An antibody Fv against a DUF3842 family protein

Let's begin with the surface this antibody covers. On our target, a DUF3842 family protein, it is mostly a helix near the C terminus and the loops on either side, with glutamates, lysines and histidines surrounding a small hydrophobic patch.

Here is the target: MLKIAVIDGQGGGIGSYIIKSLREAFGDKIEILALGTNAAATANMMKCKANKGASGENAIIWNVKKVDLILGPLSILVSNGMMGELTSKMAEAIGSSPARKILLPINQEGIDIIGFIKEPLPHLVEKLILHIKEEFNV

And here is the starting antibody: VH: QVQLQQSGPELVKPGASVKISCKASGYTFPRYSFNWVKQRPGQGLEWIGRILPSRGIINYSEKFKGKATLTADKSSSTAYMHLSSLTSVDSAVYFCARIDRGYNPKTDKEYWGQGTSVTVSS VL: DILLTQSPAILSVSPGERVSLSCRASQSVKSAVHWYQQRTNGSPRPLIKYASILDSGIPSRFSGSGSGTDFTLNINSVESEDIADYFCQQGWYFPYTFGAGTKLELK

Co-folded model of the target and the binder:
């Protein structure tokens, strides 16, 4: 069974939308671990039918080593991302994880991605689902 | 130039098997999915399945499980479809296609082979 | 399996006319509908991917629209080389499925 960590912070809006879309597309064929930088993000993601959830720096560092796939906004790789909620230790642990990372290129202050065209979140998540279907046995 | 060259026509007897090849050139073979599609005379298109050689992932339409077996050989850049226990309903043109449903549809072009005719006659 | 219903089954037109071909899915397939042209004895030729993105090298007279369950292929000025069968295909759910096609003819 494919084990997926969805990581988000602040209000968990992006992570919640990803989880909702994953359940719609894959049902119970996948295991979803909601990892929030704070409890509100985790709680909101859990409402979208994640299997398990945990919050905070140690939870993220511990669990990103134990999944096949990490999903979330690109800011989860950025030290002090998400208005400072994403610590340097979190970013290092996520980046160093052997898990495949498929991240949404949502604009982050101070980061420009050359050659990328901004798209609405629903369109990005459709592409994310198709990418998972293409590269994983689900 | 990307090209998909399929093996030639097959005339076989009922109960026989056939192995169709699809040789790819002009790109990095194992990174892209190869799809197989059946078309009977005067009828529409049926998706058989796909193989992603880089990850060894195969998906079959339920209708073709047990009938079709998809494989790939990275060293020769060739995808294969084996069809077993052939009957008259298996007489069709079979296409291979590089269809990438991945992340960047604006830059990835879809390519189709020329088709392989399989005729099952008694 | 997702059923794709194409209409009309046959469409007869004069050169220069604007035509619209319909594809309806039995449930939402998001934007993952693709359109193909197939001439007699030919391979399917990709035209439109993801409902609205023109495939490389396809003339601009072709366009596509729709999301969810209802999709349209438009040809804004039909040319004689456009005489062919047109198929839609959904790529959101396995198994991928095709519509039965629309045959485009000249009057």
């Amino acid at each position: 069974m494919l084990k997926i960590a969805v990581i988000d912070g602040q209000g968990g809006g992006i992570g919640s939308y990803i989880i909702k879309s994953l359940r719609e597309a894959f049902g119970d064929k996948i295991e979803i671990l909601a990892l929030g930088t704070n409890a509100a993000a985790t709680a909101n993601m859990m409402k979208c039918k994640a299997n398990k959830g945990a919050s905070g720096e140690n939870a993220i560092i511990w669990n990103v080593k134990k999944v096949d796939l990490i999903l979330g906004p690109l800011s989860i790789l950025v030290s002090n991302g998400m208005m400072g909620e994403l610590t340097s230790k979190m970013a290092e642990a996520i980046g160093s994880s052997p898990a495949r990372k498929i991240l949404l290129p949502i604009n982050q202050e101070g980061i420009d991605i050359i050659g990328f065209i901004k798209e609405p979140l629903p369109h990005l998540v459709e592409k994310l689902i198709l990418h998972i279907k293409e590269e994983f046995n689900v | 130039q990307v090209q998909l060259q399929q093996s030639g026509p097959e005339l076989v007897k009922p109960g026989a098997s056939v192995k169709i090849s699809c040789k790819a050139s002009g790109y990095t073979f194992p990174r892209y999915s190869f799809n197989w599609v059946k078309q009977r005379p005067g009828q529409g298109l049926e998706w058989i399945g796909r193989i992603l050689p880089s990850r060894g992932i195969i998906n079959y339409s339920e209708k073709f499980k047990g009938k079709a077996t998809l494989t790939a050989d990275k060293s020769s850049s060739t995808a294969y479809m084996h069809l077993s226990s052939l009957t008259s309903v298996d007489s069709a043109v079979y296409f291979c296609a590089r269809i990438d449903r991945g992340y960047n549809p604006k830059t990835d072009k879809e390519y189709w082979g020329q088709g392989t005719s399989v005729t099952v006659s008694s | 399996d997702i059923l794709l219903t194409q209409s009309p089954a046959i469409l007869s037109v004069s050169p220069g006319e604007r035509v619209s071909l319909s594809c309806r899915a039995s449930q939402s397939v998001k934007s993952a509908v693709h359109w193909y042209q197939q001439r007699t004895n030919g391979s399917p030729r990709p035209l439109i991917k993801y409902a609205s993105i023109l495939d490389s090298g396809i003339p601009s007279r072709f366009s596509g629209s729709g999301s969810g369950t209802d999709f349209t292929l438009n040809i804004n000025s039909v040319e004689s080389e456009d005489i062919a069968d047109y198929f839609c295909q959904q790529g959101w759910y396995f198994p991928y499925t095709f519509g039965a096609g629309t045959k485009l003819e000249l009057k």

The structures are models, so every effect on binding is a prediction, not a measurement. Antibody residues carry HC or LC, for heavy or light chain, and unprefixed residues are the target's. Numbering is sequential along each chain. Each mutant is built on the best design so far, the template.

We start with HC R50K/P105Y. HC R50, in CDR-H2, forms a salt bridge with the target's E134 and hydrogen bonds to the backbone of K133 and E134. HC P105, in CDR-H3, rests against K127. The pair is predicted to boost binding, and this becomes our template. The lysine only grazes E134, but the tyrosine keeps the K127 contact and hydrogen bonds to E119, while HC R31 and HC R55 gain salt bridges to E135. The tyrosine's reach may help, though we cannot separate the two substitutions.

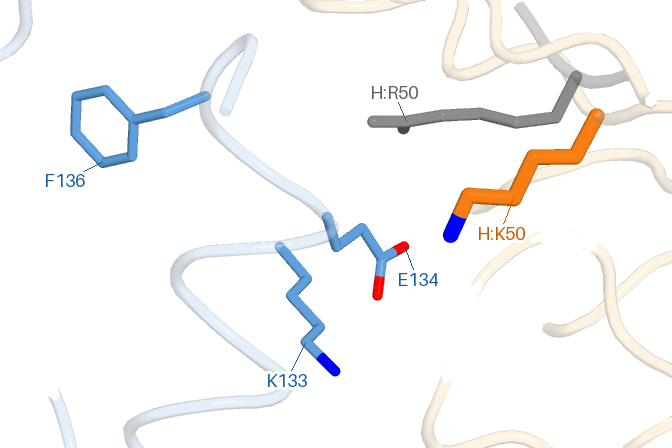
HC R50K beside the target's K133, E134 and F136, with the old side chain gray, the new one orange and target residues blue. Dashes in these pictures mark polar contacts in a single prediction; the text follows the consensus of the predictions, so the two can differ.

Next comes HC S33A/K106N. HC S33 lightly touches E134, and HC K106 brushes I117. This mutant is predicted to diminish binding sharply, and we keep the template. It has no reliable modeled pose, and those faint original contacts don't explain so large a loss.

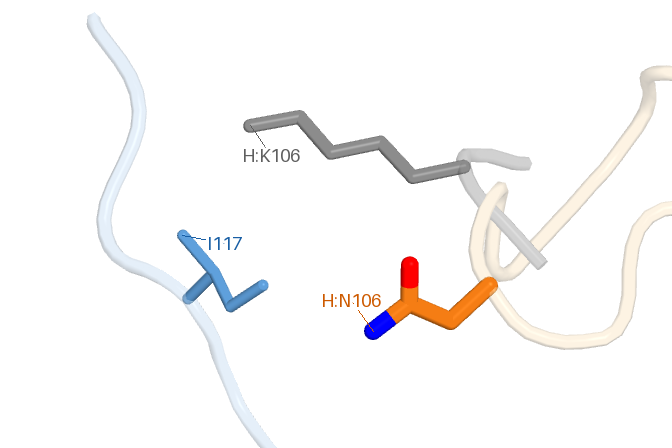
HC K106N near the target's I117, overlaid on the template's pose.

Now take HC N104S/LC Y50H. The asparagine skims G115 and I117, and the tyrosine lies against K127. Predicted binding is greatly diminished. The antibody shifts, the serine finds no lasting contact, and the histidine hardly reaches L130. HC L52 also leaves E134, and HC Y105 leaves E119. Perhaps one or both of the larger original side chains help seat the antibody.

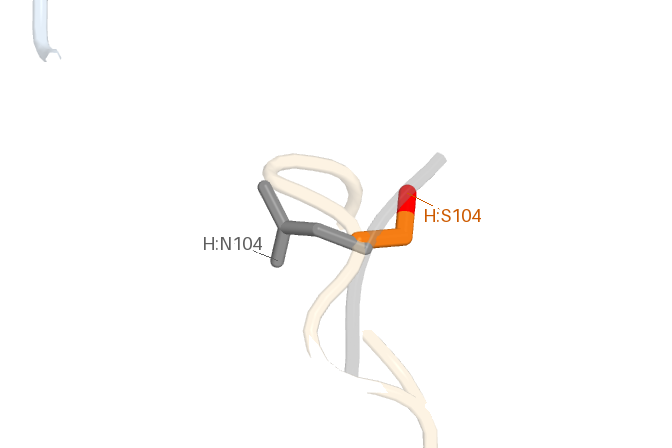
HC N104S, with the template overlaid on the mutant's pose.

In HC I57T/LC K30I, we replace an isoleucine at the fringe of E134, E135 and N137, and a lysine that forms a salt bridge with E24 and leans on E126. The combination is predicted to diminish binding. The threonine fits against E135 and N137 and hydrogen bonds to the E135 backbone, but LC I30 keeps only the E126 contact, and HC Y105 loses E119. Giving up the charge pair may cost more than the threonine returns.

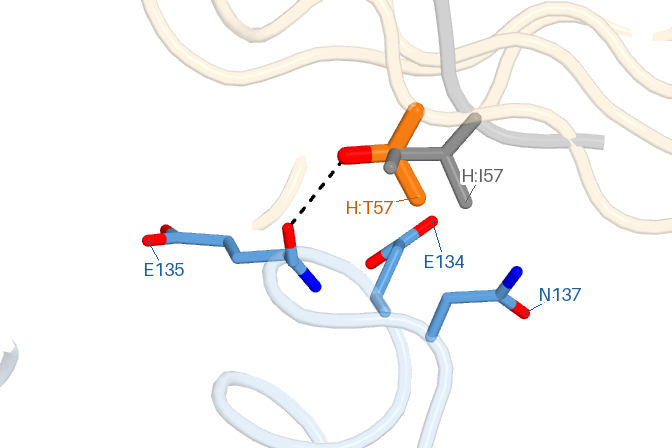
HC I57T with the target's E134, E135 and N137.

What about HC K50R/L52N? HC K50 grazes E134, while HC L52 sits against E134 and E135. Together they are predicted to diminish binding. The arginine recovers its original salt bridge and backbone hydrogen bonds, and the asparagine also bonds to E134. However, HC R101 loses its salt bridge to that glutamate, and HC Y105 its hydrogen bond to E119. Polar groups crowding one carboxylate may simply compete.

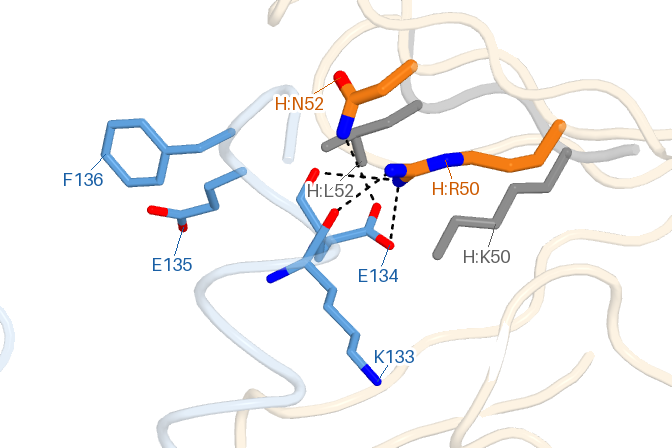
HC K50R/L52N with the target's K133, E134, E135 and F136.

Consider HC R101P/LC I53T. HC R101 pairs with E134, and LC I53 has no consistent target contact. The prediction is severely diminished binding, with no dependable placement of the antibody. Proline removes a charge and restricts the backbone, so it might distort CDR-H3, though the light chain substitution could contribute.

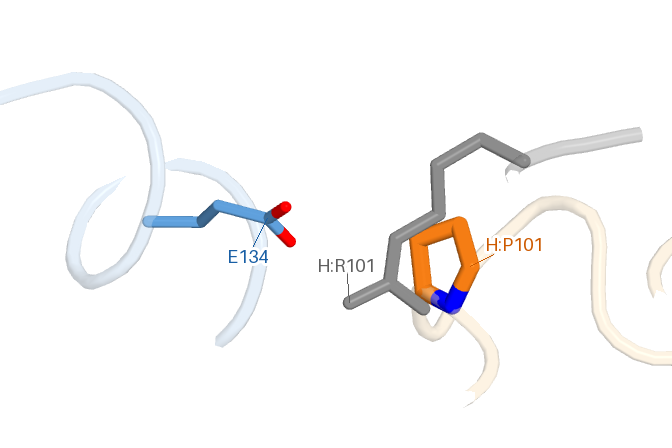
HC R101P near the target's E134, overlaid on the template's pose.

We turn to HC Y105G/LC F94W. The tyrosine spans E119 and K127, and the phenylalanine just reaches K133. This pair is predicted to diminish binding steeply, and its pose is uncertain. Glycine removes the ring and probably loosens the loop, while tryptophan may need more room than it has.

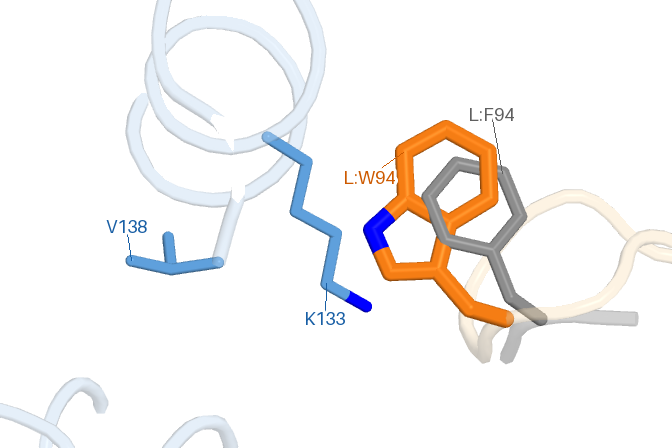
LC F94W with the target's K133 and V138.

HC K50H/L52R revisits the lysine grazing E134 and the leucine against E134 and E135. Predicted binding is essentially unchanged, so the template stays. The histidine makes no stable contact, but the arginine lies along E134 and bonds to its backbone. HC R31 gains a hydrogen bond to H131, while HC Y105 lets go of E119. Gains and losses appear to cancel, which suggests that the E119 contact can be traded for others.

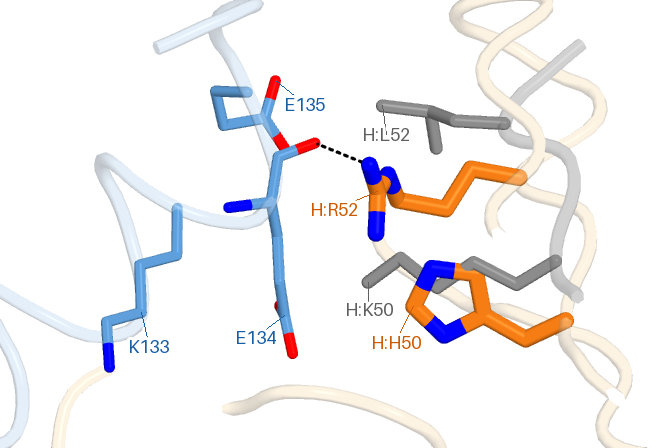
HC K50H/L52R with the target's K133, E134 and E135.

With HC Y105I/LC Y96R, two tyrosines change. The first touches E119 and K127, and the second has no regular partner on the target. Modeled binding is greatly diminished. The isoleucine retains only K127, the new arginine finds no partner, and HC R101 now lies near the like-charged K127. That repulsion and the missing rings are plausible causes.

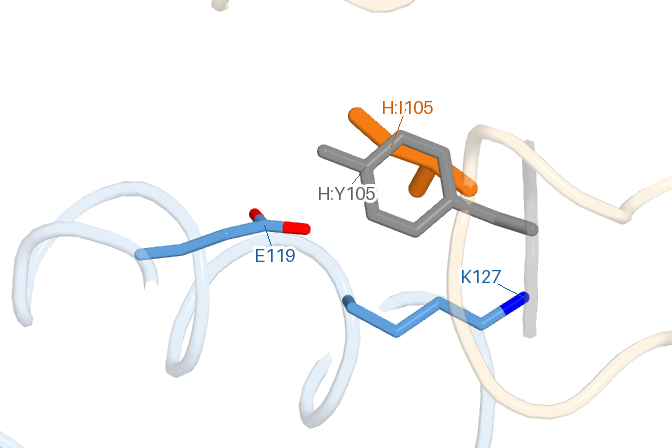
HC Y105I with the target's E119 and K127.

Now look at HC R101D/LC D55E. HC R101 has its salt bridge to E134, while LC D55 makes no sustained target contact. This mutant is predicted to boost binding strongly, and both substitutions pass into the template. The new aspartate forms a salt bridge with K127 and a hydrogen bond with H131. HC R31 picks up E134, so that glutamate still has a positive partner. HC Y105 now bonds to E119 through its backbone and lies against H123, E126 and K127. Since LC E55 still has no lasting contact, better charge matching at HC position 101 is the likelier explanation, although no mutant isolates it.

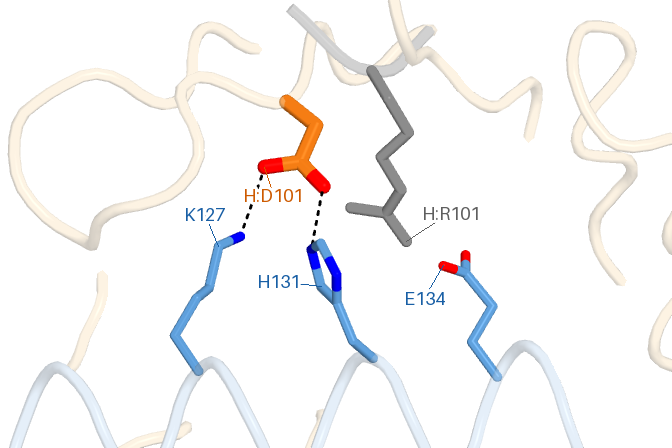
HC R101D with the target's K127, H131 and E134.

On this template comes HC Y105I/K106D. Both original residues bond to E119 through their backbones, and the tyrosine, lying along the helix, also hydrogen bonds to E126. The substitutions are predicted to diminish binding drastically, and no trustworthy pose emerges. Isoleucine lacks the ring and hydroxyl, and an aspartate near E119 may be repelled.

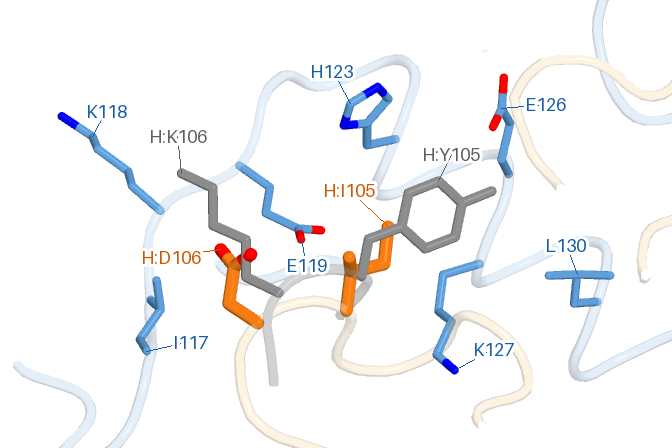
HC Y105I/K106D overlaid on the template's pose, with target residues including E119, H123, E126 and K127.

Then we have HC D108E/LC Y93I. HC D108 forms a salt bridge with K127, and LC Y93 skims K133. Predicted binding diminishes sharply, and the antibody's position is unresolved. Glutamate keeps the charge, but its extra length may spoil the geometry. Alternatively, the tyrosine may support CDR-L3, where its neighbor LC W92 meets the target.

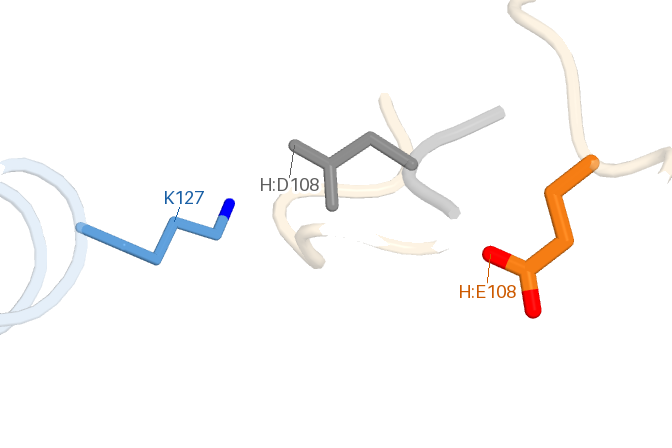
HC D108E near the target's K127, overlaid on the template's pose.

In HC R55H/LC G91L, the original arginine pairs with E135, despite the target's like-charged R100 nearby, and the glycine scarcely meets L130. We see a large predicted drop in binding, without a credible pose. Histidine is shorter and mostly neutral, so it probably cannot keep the salt bridge, and leucine may crowd the glycine's place.

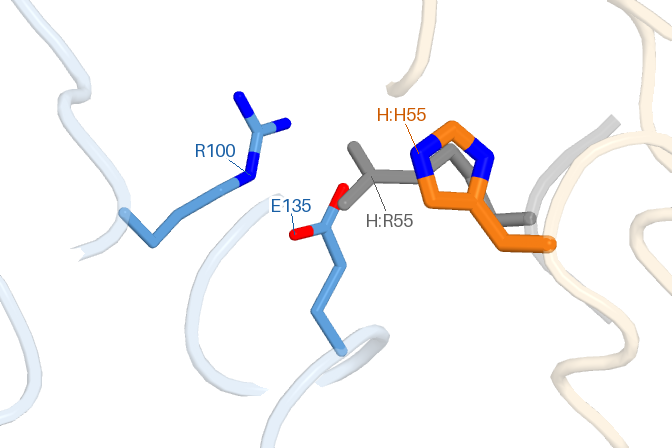
HC R55H near the target's R100 and E135, overlaid on the template's pose.

HC R31S/LC G91W changes that same glycine, plus an arginine that rests on H131 and forms salt bridges with E134 and E135. This is predicted to diminish binding greatly, again with no reliable pose. Serine cannot replace those charge pairs. But both mutants that enlarge LC G91 fare badly, so crowding there could also account for either result.

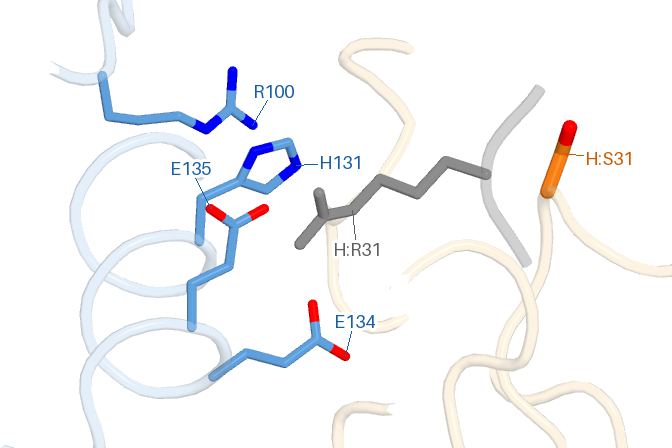
HC R31S near the target's R100, H131, E134 and E135, overlaid on the template's pose.

The best design overall is therefore HC R50K/P105Y/R101D with LC D55E, which has a confidently modeled interface and is predicted to bind far better than the start.

Its sequence is: VH: QVQLQQSGPELVKPGASVKISCKASGYTFPRYSFNWVKQRPGQGLEWIGKILPSRGIINYSEKFKGKATLTADKSSSTAYMHLSSLTSVDSAVYFCARIDDGYNYKTDKEYWGQGTSVTVSS VL: DILLTQSPAILSVSPGERVSLSCRASQSVKSAVHWYQQRTNGSPRPLIKYASILESGIPSRFSGSGSGTDFTLNINSVESEDIADYFCQQGWYFPYTFGAGTKLELK

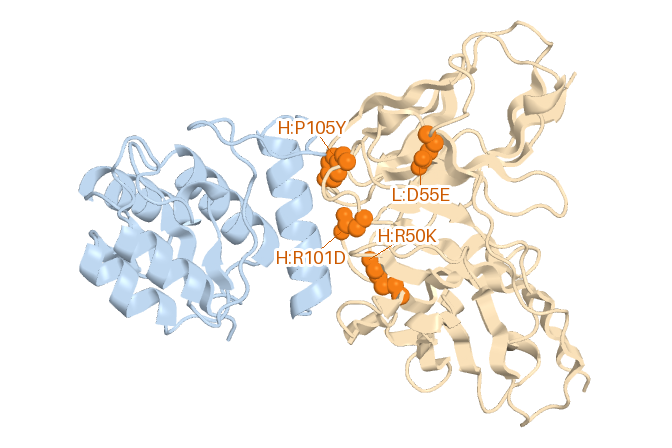
The final complex, with the target pale blue, the antibody pale orange and side chains that differ from the start as orange spheres.

So what does this target want? The predictions favor charges matched locally along the helix. Positive side chains at HC 31, 50 and 55 meet E134 and E135, aspartates at HC 101 and 108 meet K127, and a lysine at LC 30 meets E24. They also favor aromatic rings against the helix, with HC Y105 over H123, E126 and K127, HC Y103 on H131, and LC W92 on E126, I129 and L130, although the last two are never varied.

Because the substitutions come in pairs, the cautions are tentative. The predictions argue against removing the ring at HC 105, putting proline at HC 101, adding bulk at LC 91, or giving up the charge pairs of the best design. They also show no reward for simply adding polar contacts around E134. What they favor is a complementary partner for each part of the helix.